Client: The target is a regulatory protein from Enterobacterales, with this sequence: MMSNDSIINTTLIDMKFICERLGMTDKWIYKLIQDGRFPKPIKLGRSSKWKLSEVDQWLQDQIIASRGS

The starting antibody Fv is: VH: QVQLVQSGAEVKKPGASVKVSCKASGYTFTDYNMHWVRQAPGQGLEWMGTIAVFLGMANYAQKFQGRVSMTRDTSTSTVYMELSSLRYEDTAVYYCARGDLDLLLFLRRGDGGGLHYWGQGTLVTVSS VL: QSVLTQPASVSGSPGQSITISCTGTSSDVGDLSLVSWYQQHPGKAPKLMIYEVSKRPSGVSSRFSGSKSGNTASLTISGLQAEDEADYYCFSLWSSDGWVFGGGTKLTVL

Predicted structure:
Amino acid sequence: MMSNDSIINTTLIDMKFICERLGMTDKWIYKLIQDGRFPKPIKLGRSSKWKLSEVDQWLQDQIIASRGS
Amino acid sequence: QVQLVQSGAEVKKPGASVKVSCKASGYTFTDYNMHWVRQAPGQGLEWMGTIAVFLGMANYAQKFQGRVSMTRDTSTSTVYMELSSLRYEDTAVYYCARGDLDLLLFLRRGDGGGLHYWGQGTLVTVSS
Amino acid sequence: QSVLTQPASVSGSPGQSITISCTGTSSDVGDLSLVSWYQQHPGKAPKLMIYEVSKRPSGVSSRFSGSKSGNTASLTISGLQAEDEADYYCFSLWSSDGWVFGGGTKLTVL
């Protein structure tokens, strides 16, 4: 069975996964992408994927910065 | 123990604005989203919007886009909802309710979808 | 109009089971994987009964259960009791529209 670190490093996720985990809409995520405030997607044909590791790191960085205020 | 304590009831005239506060305690404020939900007398629950507290960035229901603003102050662990251009039909009880956000996306199955904790509600009456 | 349709009312006798449905209007947005259910007694704030389709928060009776199939989520209350008489709402994330409540169902215990 893969470890948590291995799962993070090898997993691609889609917009639906991200929206459900953050409790937000695709429009909310696309606004962040437009503003350069979210990891850029990996384009696979018509679909966009993200590395779980990159989105998870992005979230941790934002929460840490918010707690530091 | 998690608490969400809202500001007191308000009476407003049509065309005015109201700003309701929701002070959170008993948890790490920035780890969770906050929803605003209202209920007009004799009516159902209506979702108004959600603020991602860690970013201070909100997602609003289309019905309220342009009239509602949700903000937060991390130094006081308080979220705010401001509704402008008030109308008679905005008379309602306004609730804040805590969503859920896990620091590790891969362990979470979503925000849970559940509003586990609710403020006591704030009655806003719009009358002339 | 709500994209989540609930019956306006349901009724049952003490000891019976009843089911309240919550149906999405499109299969593209009808996953309901984050659906939650709220009980509301008059003059009170809503109380979470079920989240993530079928999970019960601590302190909620096992008489309450949740499920989904296709575009429909269901709340089932077994062993119906007088205090179950209340309004019930489903709530879910709808991809591009944000969060939405169903229209609500009044449960009457006869």
């Amino acid at each position: 069975m893969m470890s948590n670190d291995s799962i993070i490093n090898t997993t691609l996720i889609d917009m639906k996964f991200i929206c459900e985990r953050l409790g937000m809409t695709d429009k909310w995520i696309y606004k962040l992408i437009q503003d350069g405030r979210f990891p850029k997607p990996i384009k696979l044909g018509r679909s966009s994927k993200w590395k779980l590791s990159e989105v998870d790191q992005w979230l941790q960085d934002q929460i840490i910065a918010s707690r530091g205020s | 123990q998690v608490q969400l304590v809202q500001s007191g009831a308000e009476v407003k005239k049509p065309g005015a604005s109201v700003k309701v506060s929701c002070k959170a305690s008993g948890y790490t404020f920035t780890d969770y989203n906050m929803h605003w939900v209202r209920q007009a007398p004799g009516q159902g629950l209506e979702w108004m919007g959600t603020i991602a507290v860690f970013l201070g960035m909100a997602n609003y229901a289309q019905k309220f886009q342009g009239r509602v603003s949700m903000t937060r102050d991390t130094s006081t662990s308080t979220v705010y909802m401001e509704l402008s251009s008030l109308r008679y039909e905005d008379t309602a009880v306004y609730y804040c309710a805590r969503g859920d956000l896990d620091l590790l996306l891969f362990l979470r199955r979503g925000d849970g979808g559940g509003l586990h904790y609710w403020g006591q509600g704030t009655l806003v009456t719009v009358s002339s | 109009q709500s994209v989540l349709t609930q019956p306006a009312s349901v009724s049952g006798s003490p000891g019976q089971s009843i089911t309240i449905s919550c149906t999405g209007t499109s299969s593209d947005v009808g996953d309901l994987s984050l659906v939650s259910w709220y009980q509301q007694h008059p003059g009170k704030a809503p109380k979470l009964m079920i989240y993530e389709v079928s999970k019960r928060p601590s302190g909620v009776s096992s008489r309450f259960s949740g499920s989904k199939s296709g575009n429909t989520a269901s709340l089932t209350i077994s062993g119906l009791q007088a205090e179950d008489e209340a309004d019930y709402y489903c709530f879910s994330l709808w991809s591009s529209d944000g969060w939405v409540f169903g229209g609500g169902t009044k449960l009457t215990v006869l």

Consultant: All the structures and binding effects discussed here are predicted by computation, and none is measured.

Client: Numbering each chain sequentially, with H: and L: for the antibody's heavy and light chains and no prefix for the target, what does H:N59Y do?

Consultant: It makes the antibody far less likely to bind, by the model. H:N59, in CDR-H2, only grazes M24, T25 and W28. The tyrosine variant has no reliable predicted arrangement on the target, so its contacts cannot be read. The ring may simply be too large for this spot. The starting design remains the template, the best design so far.

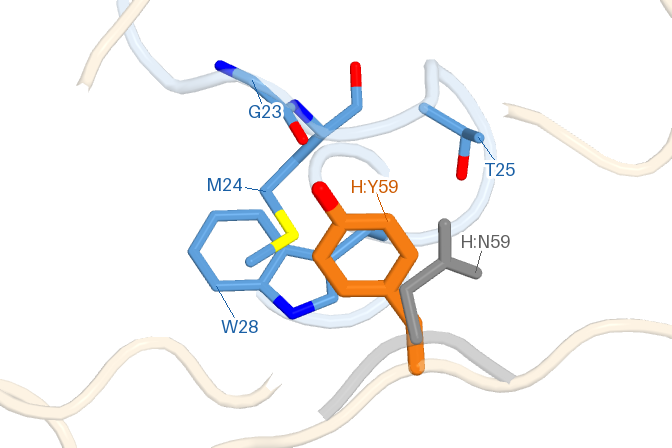
H:N59Y laid onto the earlier design's pose, with the old side chain gray, the new one orange, and target residues G23, M24, T25 and W28 blue. Dashes in these pictures mark polar contacts in a single prediction; only those that persist from model to model count as bonds in the text.

Client: What about H:R109L, in CDR-H3?

Consultant: That substitution is expected to reduce affinity. H:R109 sits near the target's R21, positive against positive, while leucine just brushes it. Removing that repulsion should help, so the local contacts do not explain the result. Elsewhere, L:S95 gains a backbone hydrogen bond with D26, but H:F54 loses its packing against I63, which may be the greater cost. The arginine stays.

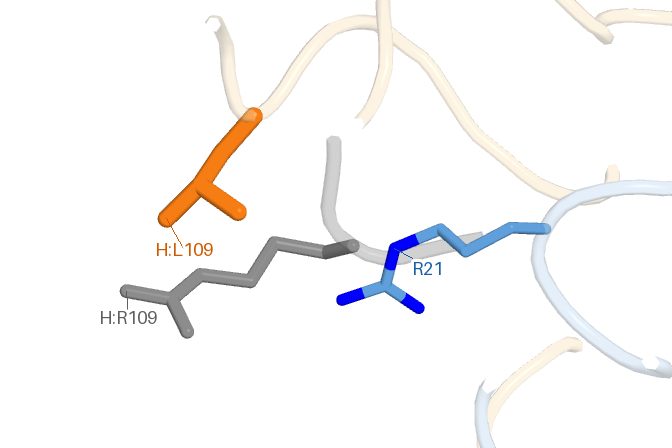
H:R109L beside target R21, with the old binder laid onto the new pose.

Client: And H:G110Y, next door?

Consultant: It is predicted to be neutral. The glycine has no lasting contact with the target, and tyrosine only skims R21. The ring seems to be accommodated without burying much useful surface, and the template is unchanged.

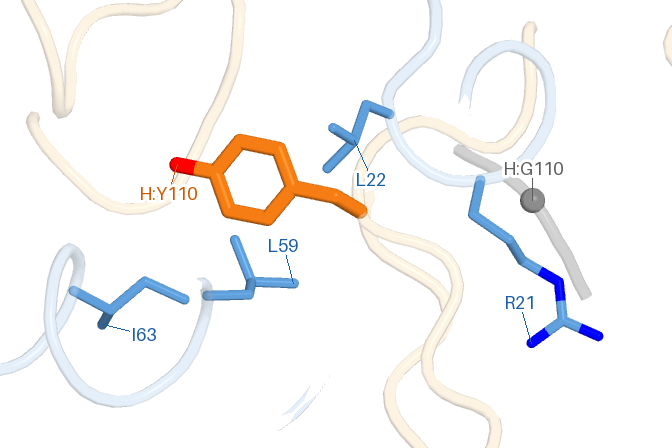
H:G110Y with target R21, L22, L59 and I63, the old binder laid onto the new pose.

Client: How does H:F106S fare in the same loop?

Consultant: This variant is more likely to bind, by the model, and becomes the template. The phenylalanine rests against N4, I8 and L52, whereas the serine has no consistent target partner at this stage. Meanwhile, L:D97 gains a salt bridge with K27. One reading is that seating the large ring holds the loop, or the whole Fv, in a less favorable position. A side chain can make hydrophobic contacts and still be worth replacing.

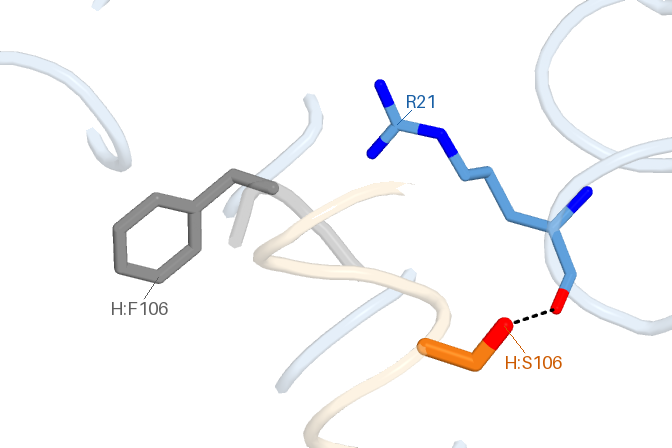
H:F106S near target R21, with the old binder laid onto the new pose.

Client: With H:S106 in place, what does H:D111S do?

Consultant: It is expected to enhance affinity, and it is carried forward. This CDR-H3 aspartate makes no stable contact, while serine lightly touches E20 and R21. Dropping a negative charge may make the approach to E20 easier. H:N59 also gains a hydrogen bond to T25, so part of the benefit could be indirect.

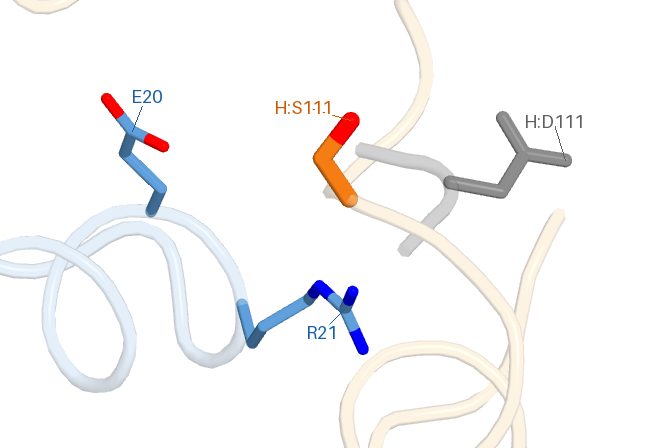
H:D111S beside target E20 and R21.

Client: What happens with H:G110S on this template?

Consultant: It is predicted to be strongly deleterious. The glycine now grazes R21, and serine does not keep that contact. Further along the loop, H:L103 and H:L104 both come off L59, and H:L107 loses its backbone hydrogen bond to R21. Glycine allows backbone angles that other residues disfavor, and the loop may now depend on them. The tolerated tyrosine belongs to the starting template, where the loop sits differently. H:G110 stays.

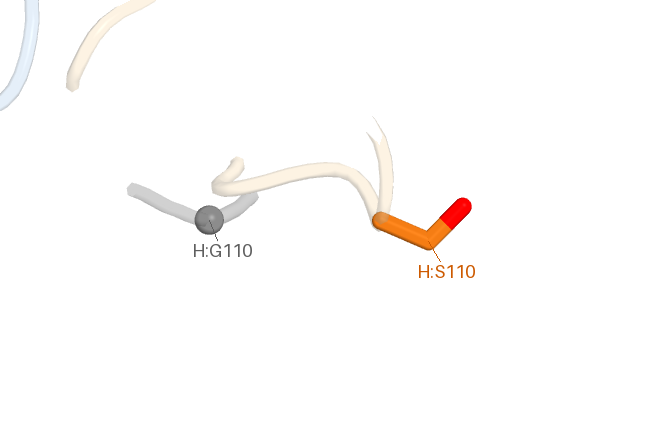
H:G110S, with the old binder laid onto the new pose.

Client: And leucine there, H:G110L?

Consultant: A large reduction in affinity is expected, so glycine is kept. The leucine lies against R21, which also gains packing from H:L107 and a hydrogen bond from the H:R109 backbone, while L:S95 meets C19. However, H:L104 leaves L59 and Q60. Both serine and leucine thus separate H:L104 from L59, suggesting that the loop's fit on that helix matters more than extra contact around R21.

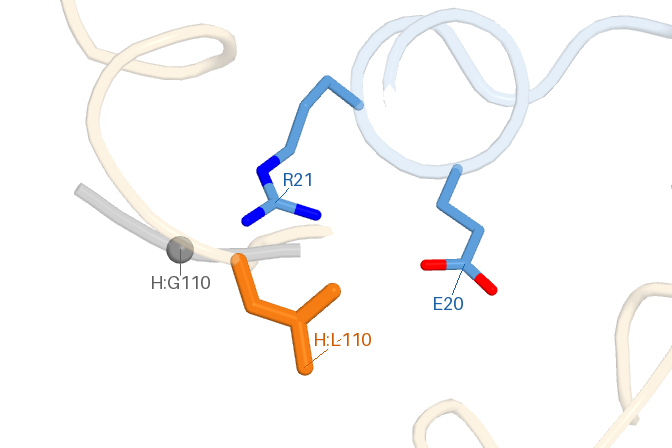
H:G110L with target E20 and R21.

Client: What is the prediction for H:R109Y?

Consultant: The variant is about as likely to bind as the template, by the model. Arginine and tyrosine both make only glancing contact with R21. H:N59 stops packing against W28, with no evident net cost. Position H:109 appears peripheral in this template, and the substitution is not adopted.

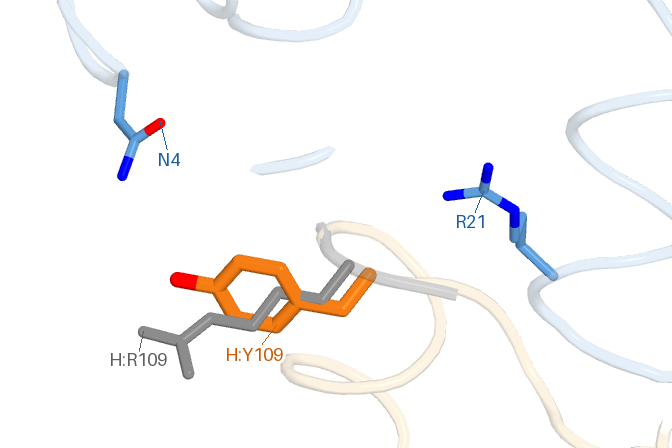
H:R109Y with target N4 and R21.

Client: How about H:S106Y?

Consultant: It is expected to reduce affinity sharply. In the current template, H:S106 hydrogen-bonds with R21 through both its backbone and its side chain. Tyrosine trades those bonds for packing against I8 and L52, much like the original phenylalanine. H:D102 gains a salt bridge with R21 and the H:L103 backbone bonds to Q60, but H:L103 and H:L104 lose L59, and H:N59 loses W28. Both aromatic residues seem to draw the loop into a poorer arrangement, so the serine remains.

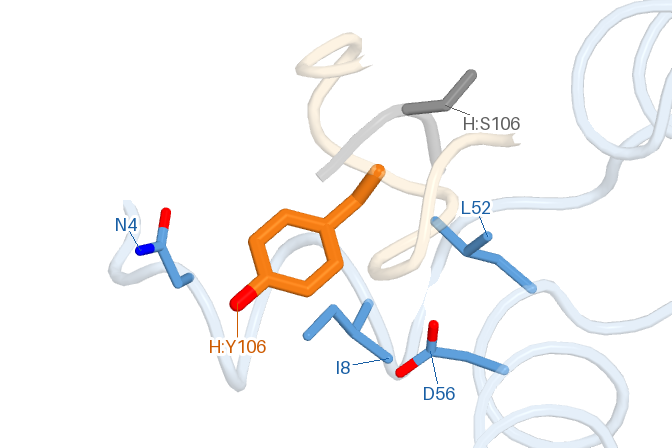
H:S106Y with target N4, I8, L52 and D56, the old binder laid onto the new pose.

Client: What does H:L107R do?

Consultant: The model makes this variant less likely to bind. H:L107 nestles among L52, V55, D56 and L59, a largely hydrophobic helical surface, while its backbone bonds to R21. Arginine finds no steady partner, even with the acidic D56 available. H:L103 and H:L104 also lose packing on that helix. New contacts elsewhere, including a salt bridge from H:D102 to R21, apparently do not compensate. The leucine probably anchors the loop, and it is retained.

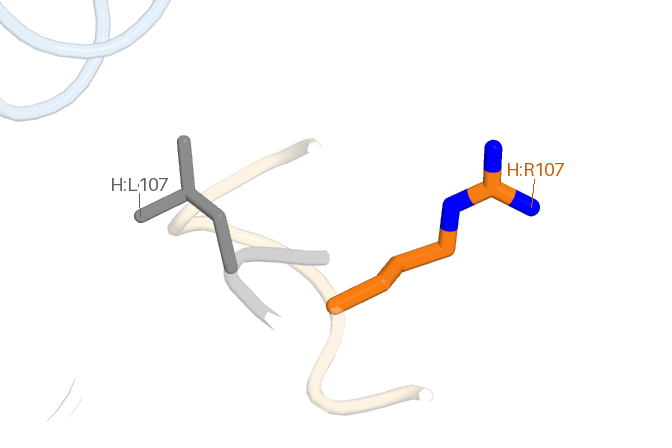
H:L107R, with the old binder laid onto the new pose.

Client: Over in CDR-H2, what about H:M57K?

Consultant: That is predicted to be highly deleterious. The methionine lies against W28 and L32, and its backbone hydrogen-bonds to W28. The lysine variant yields no dependable model of the complex, so any explanation rests on the old contacts. Lysine is similarly long and flexible, but its charged tip would probably be costly to bury against these nonpolar side chains. The template keeps methionine.

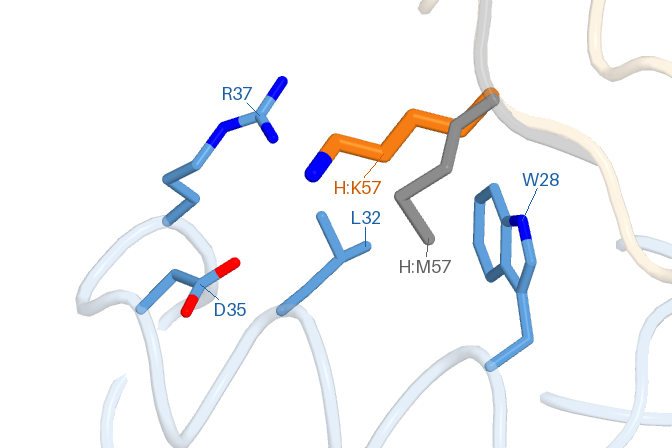
H:M57K laid onto the earlier design's pose, with target W28, L32, D35 and R37.

Client: On the light chain, how does L:S95I compare?

Consultant: It is predicted to be beneficial and joins the template. This CDR-L3 serine only brushes T25. Isoleucine packs against K16 and C19 and forms a backbone-to-backbone hydrogen bond with D26. Its branched, nonpolar side chain plausibly suits the cysteine and the hydrocarbon stretch of the lysine, covering surface that serine leaves unused here.

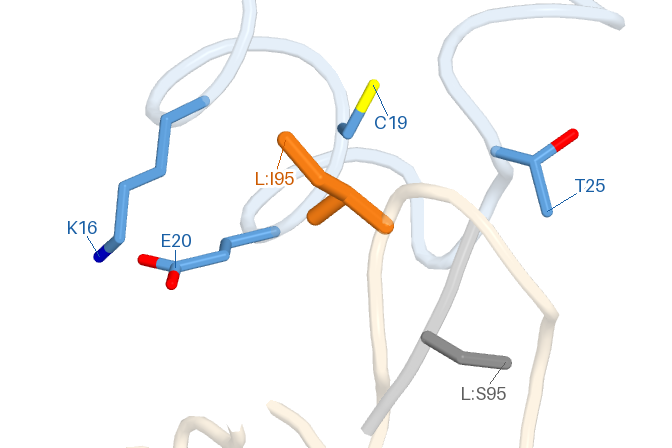
L:S95I with target K16, C19, E20 and T25, the old binder laid onto the new pose.

Client: What follows from H:N33F, in CDR-H1?

Consultant: Binding becomes much less likely, by the model. The asparagine hydrogen-bonds to the backbone of L22. Phenylalanine contacts L22, M24 and W28, but its ring cannot supply that bond. The surrounding packing also shifts: H:F54 loses W58 and H:L103 loses L22 and L59, while new contacts form along the target's last helix. The ring likely crowds its neighbors while depriving a backbone group of its polar partner. H:N33 is kept.

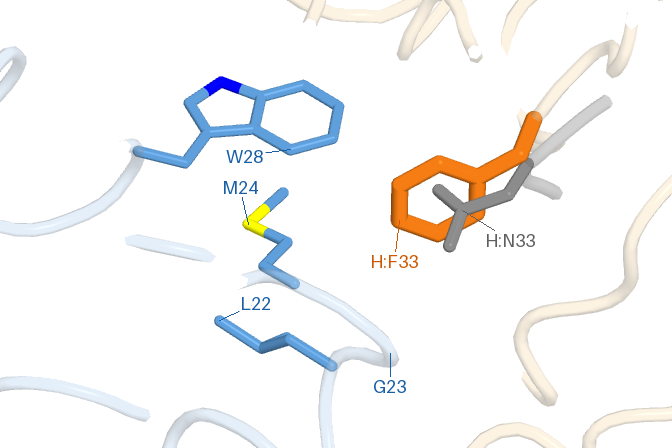
H:N33F with target L22, G23, M24 and W28.

Client: And L:W99Y, in CDR-L3?

Consultant: Affinity is expected to stay about the same. Tryptophan both rests on G23 and hydrogen-bonds to its backbone, while tyrosine keeps only the packing. Glycine leaves the target's backbone exposed to a flat ring, and that cover seems to matter more than the bond. The template retains tryptophan.

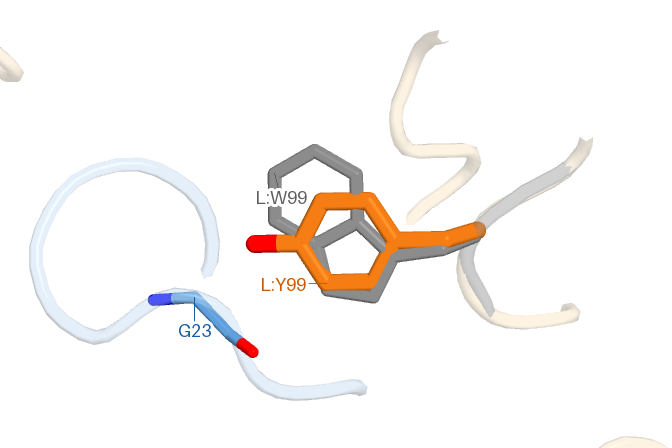
L:W99Y beside target G23.

Client: What about L:W99D?

Consultant: This substitution is predicted to be severely deleterious and is not kept. Aspartate loses both the packing and the hydrogen bond at G23, and makes no stable contact in their place. Taken with the tyrosine variant, this suggests a need for a broad ring, although the effects of smaller size and added charge cannot be separated.

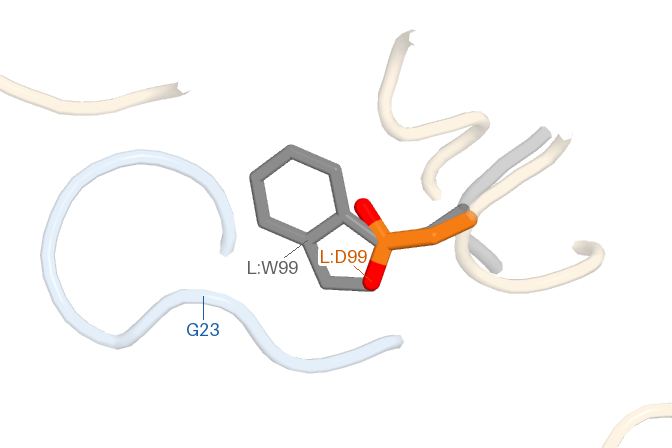
L:W99D with target G23.

Client: Which design comes out best overall?

Consultant: The one carrying H:F106S/H:D111S/L:S95I. By the model, it is far more likely to bind than the starting design, and its interface is predicted with confidence. Its sequence is: VH: QVQLVQSGAEVKKPGASVKVSCKASGYTFTDYNMHWVRQAPGQGLEWMGTIAVFLGMANYAQKFQGRVSMTRDTSTSTVYMELSSLRYEDTAVYYCARGDLDLLLSLRRGSGGGLHYWGQGTLVTVSS VL: QSVLTQPASVSGSPGQSITISCTGTSSDVGDLSLVSWYQQHPGKAPKLMIYEVSKRPSGVSSRFSGSKSGNTASLTISGLQAEDEADYYCFSLWISDGWVFGGGTKLTVL

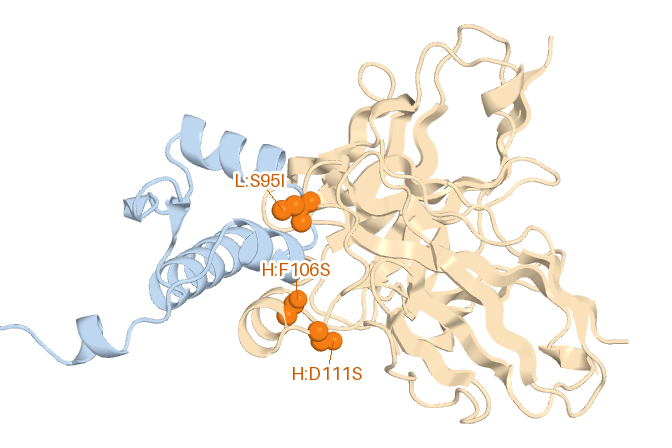
The whole final complex, with the target pale blue, the binder pale orange and the side chains of H:F106S/H:D111S/L:S95I as orange spheres.

Client: So what does this target want from a binder?

Consultant: The predictions favor nonpolar side chains on its helical surfaces. H:L103, H:L104 and H:L107 gather around L59, while H:F54, H:L55 and H:M57 cover the patch running from W28 and L32 to W58 and I63. Of these, only H:L107 and H:M57 are probed by substitution, so the others' importance is inferred from contacts. On the light chain, the predictions favor a branched hydrophobic residue at L:95, against K16 and C19, and an aromatic ring at L:99, over G23.

Along R21 to T25, they favor compact hydrogen-bonding residues: asparagine at H:33 and H:59, and serine at H:106. Serine is preferred to aspartate at H:111, and once both serines are present, glycine is preferred at H:110. Modelled salt bridges from H:D31 to R67, H:R108 to D56 and L:D31 to K16 add to the interface, though no variant tests them.

The predictions argue against charge at H:57, H:107 and L:99, and against aromatic bulk at H:33, H:59 and H:106. They also disfavor new local contacts that come at the price of pulling H:L103 or H:L104 away from L59.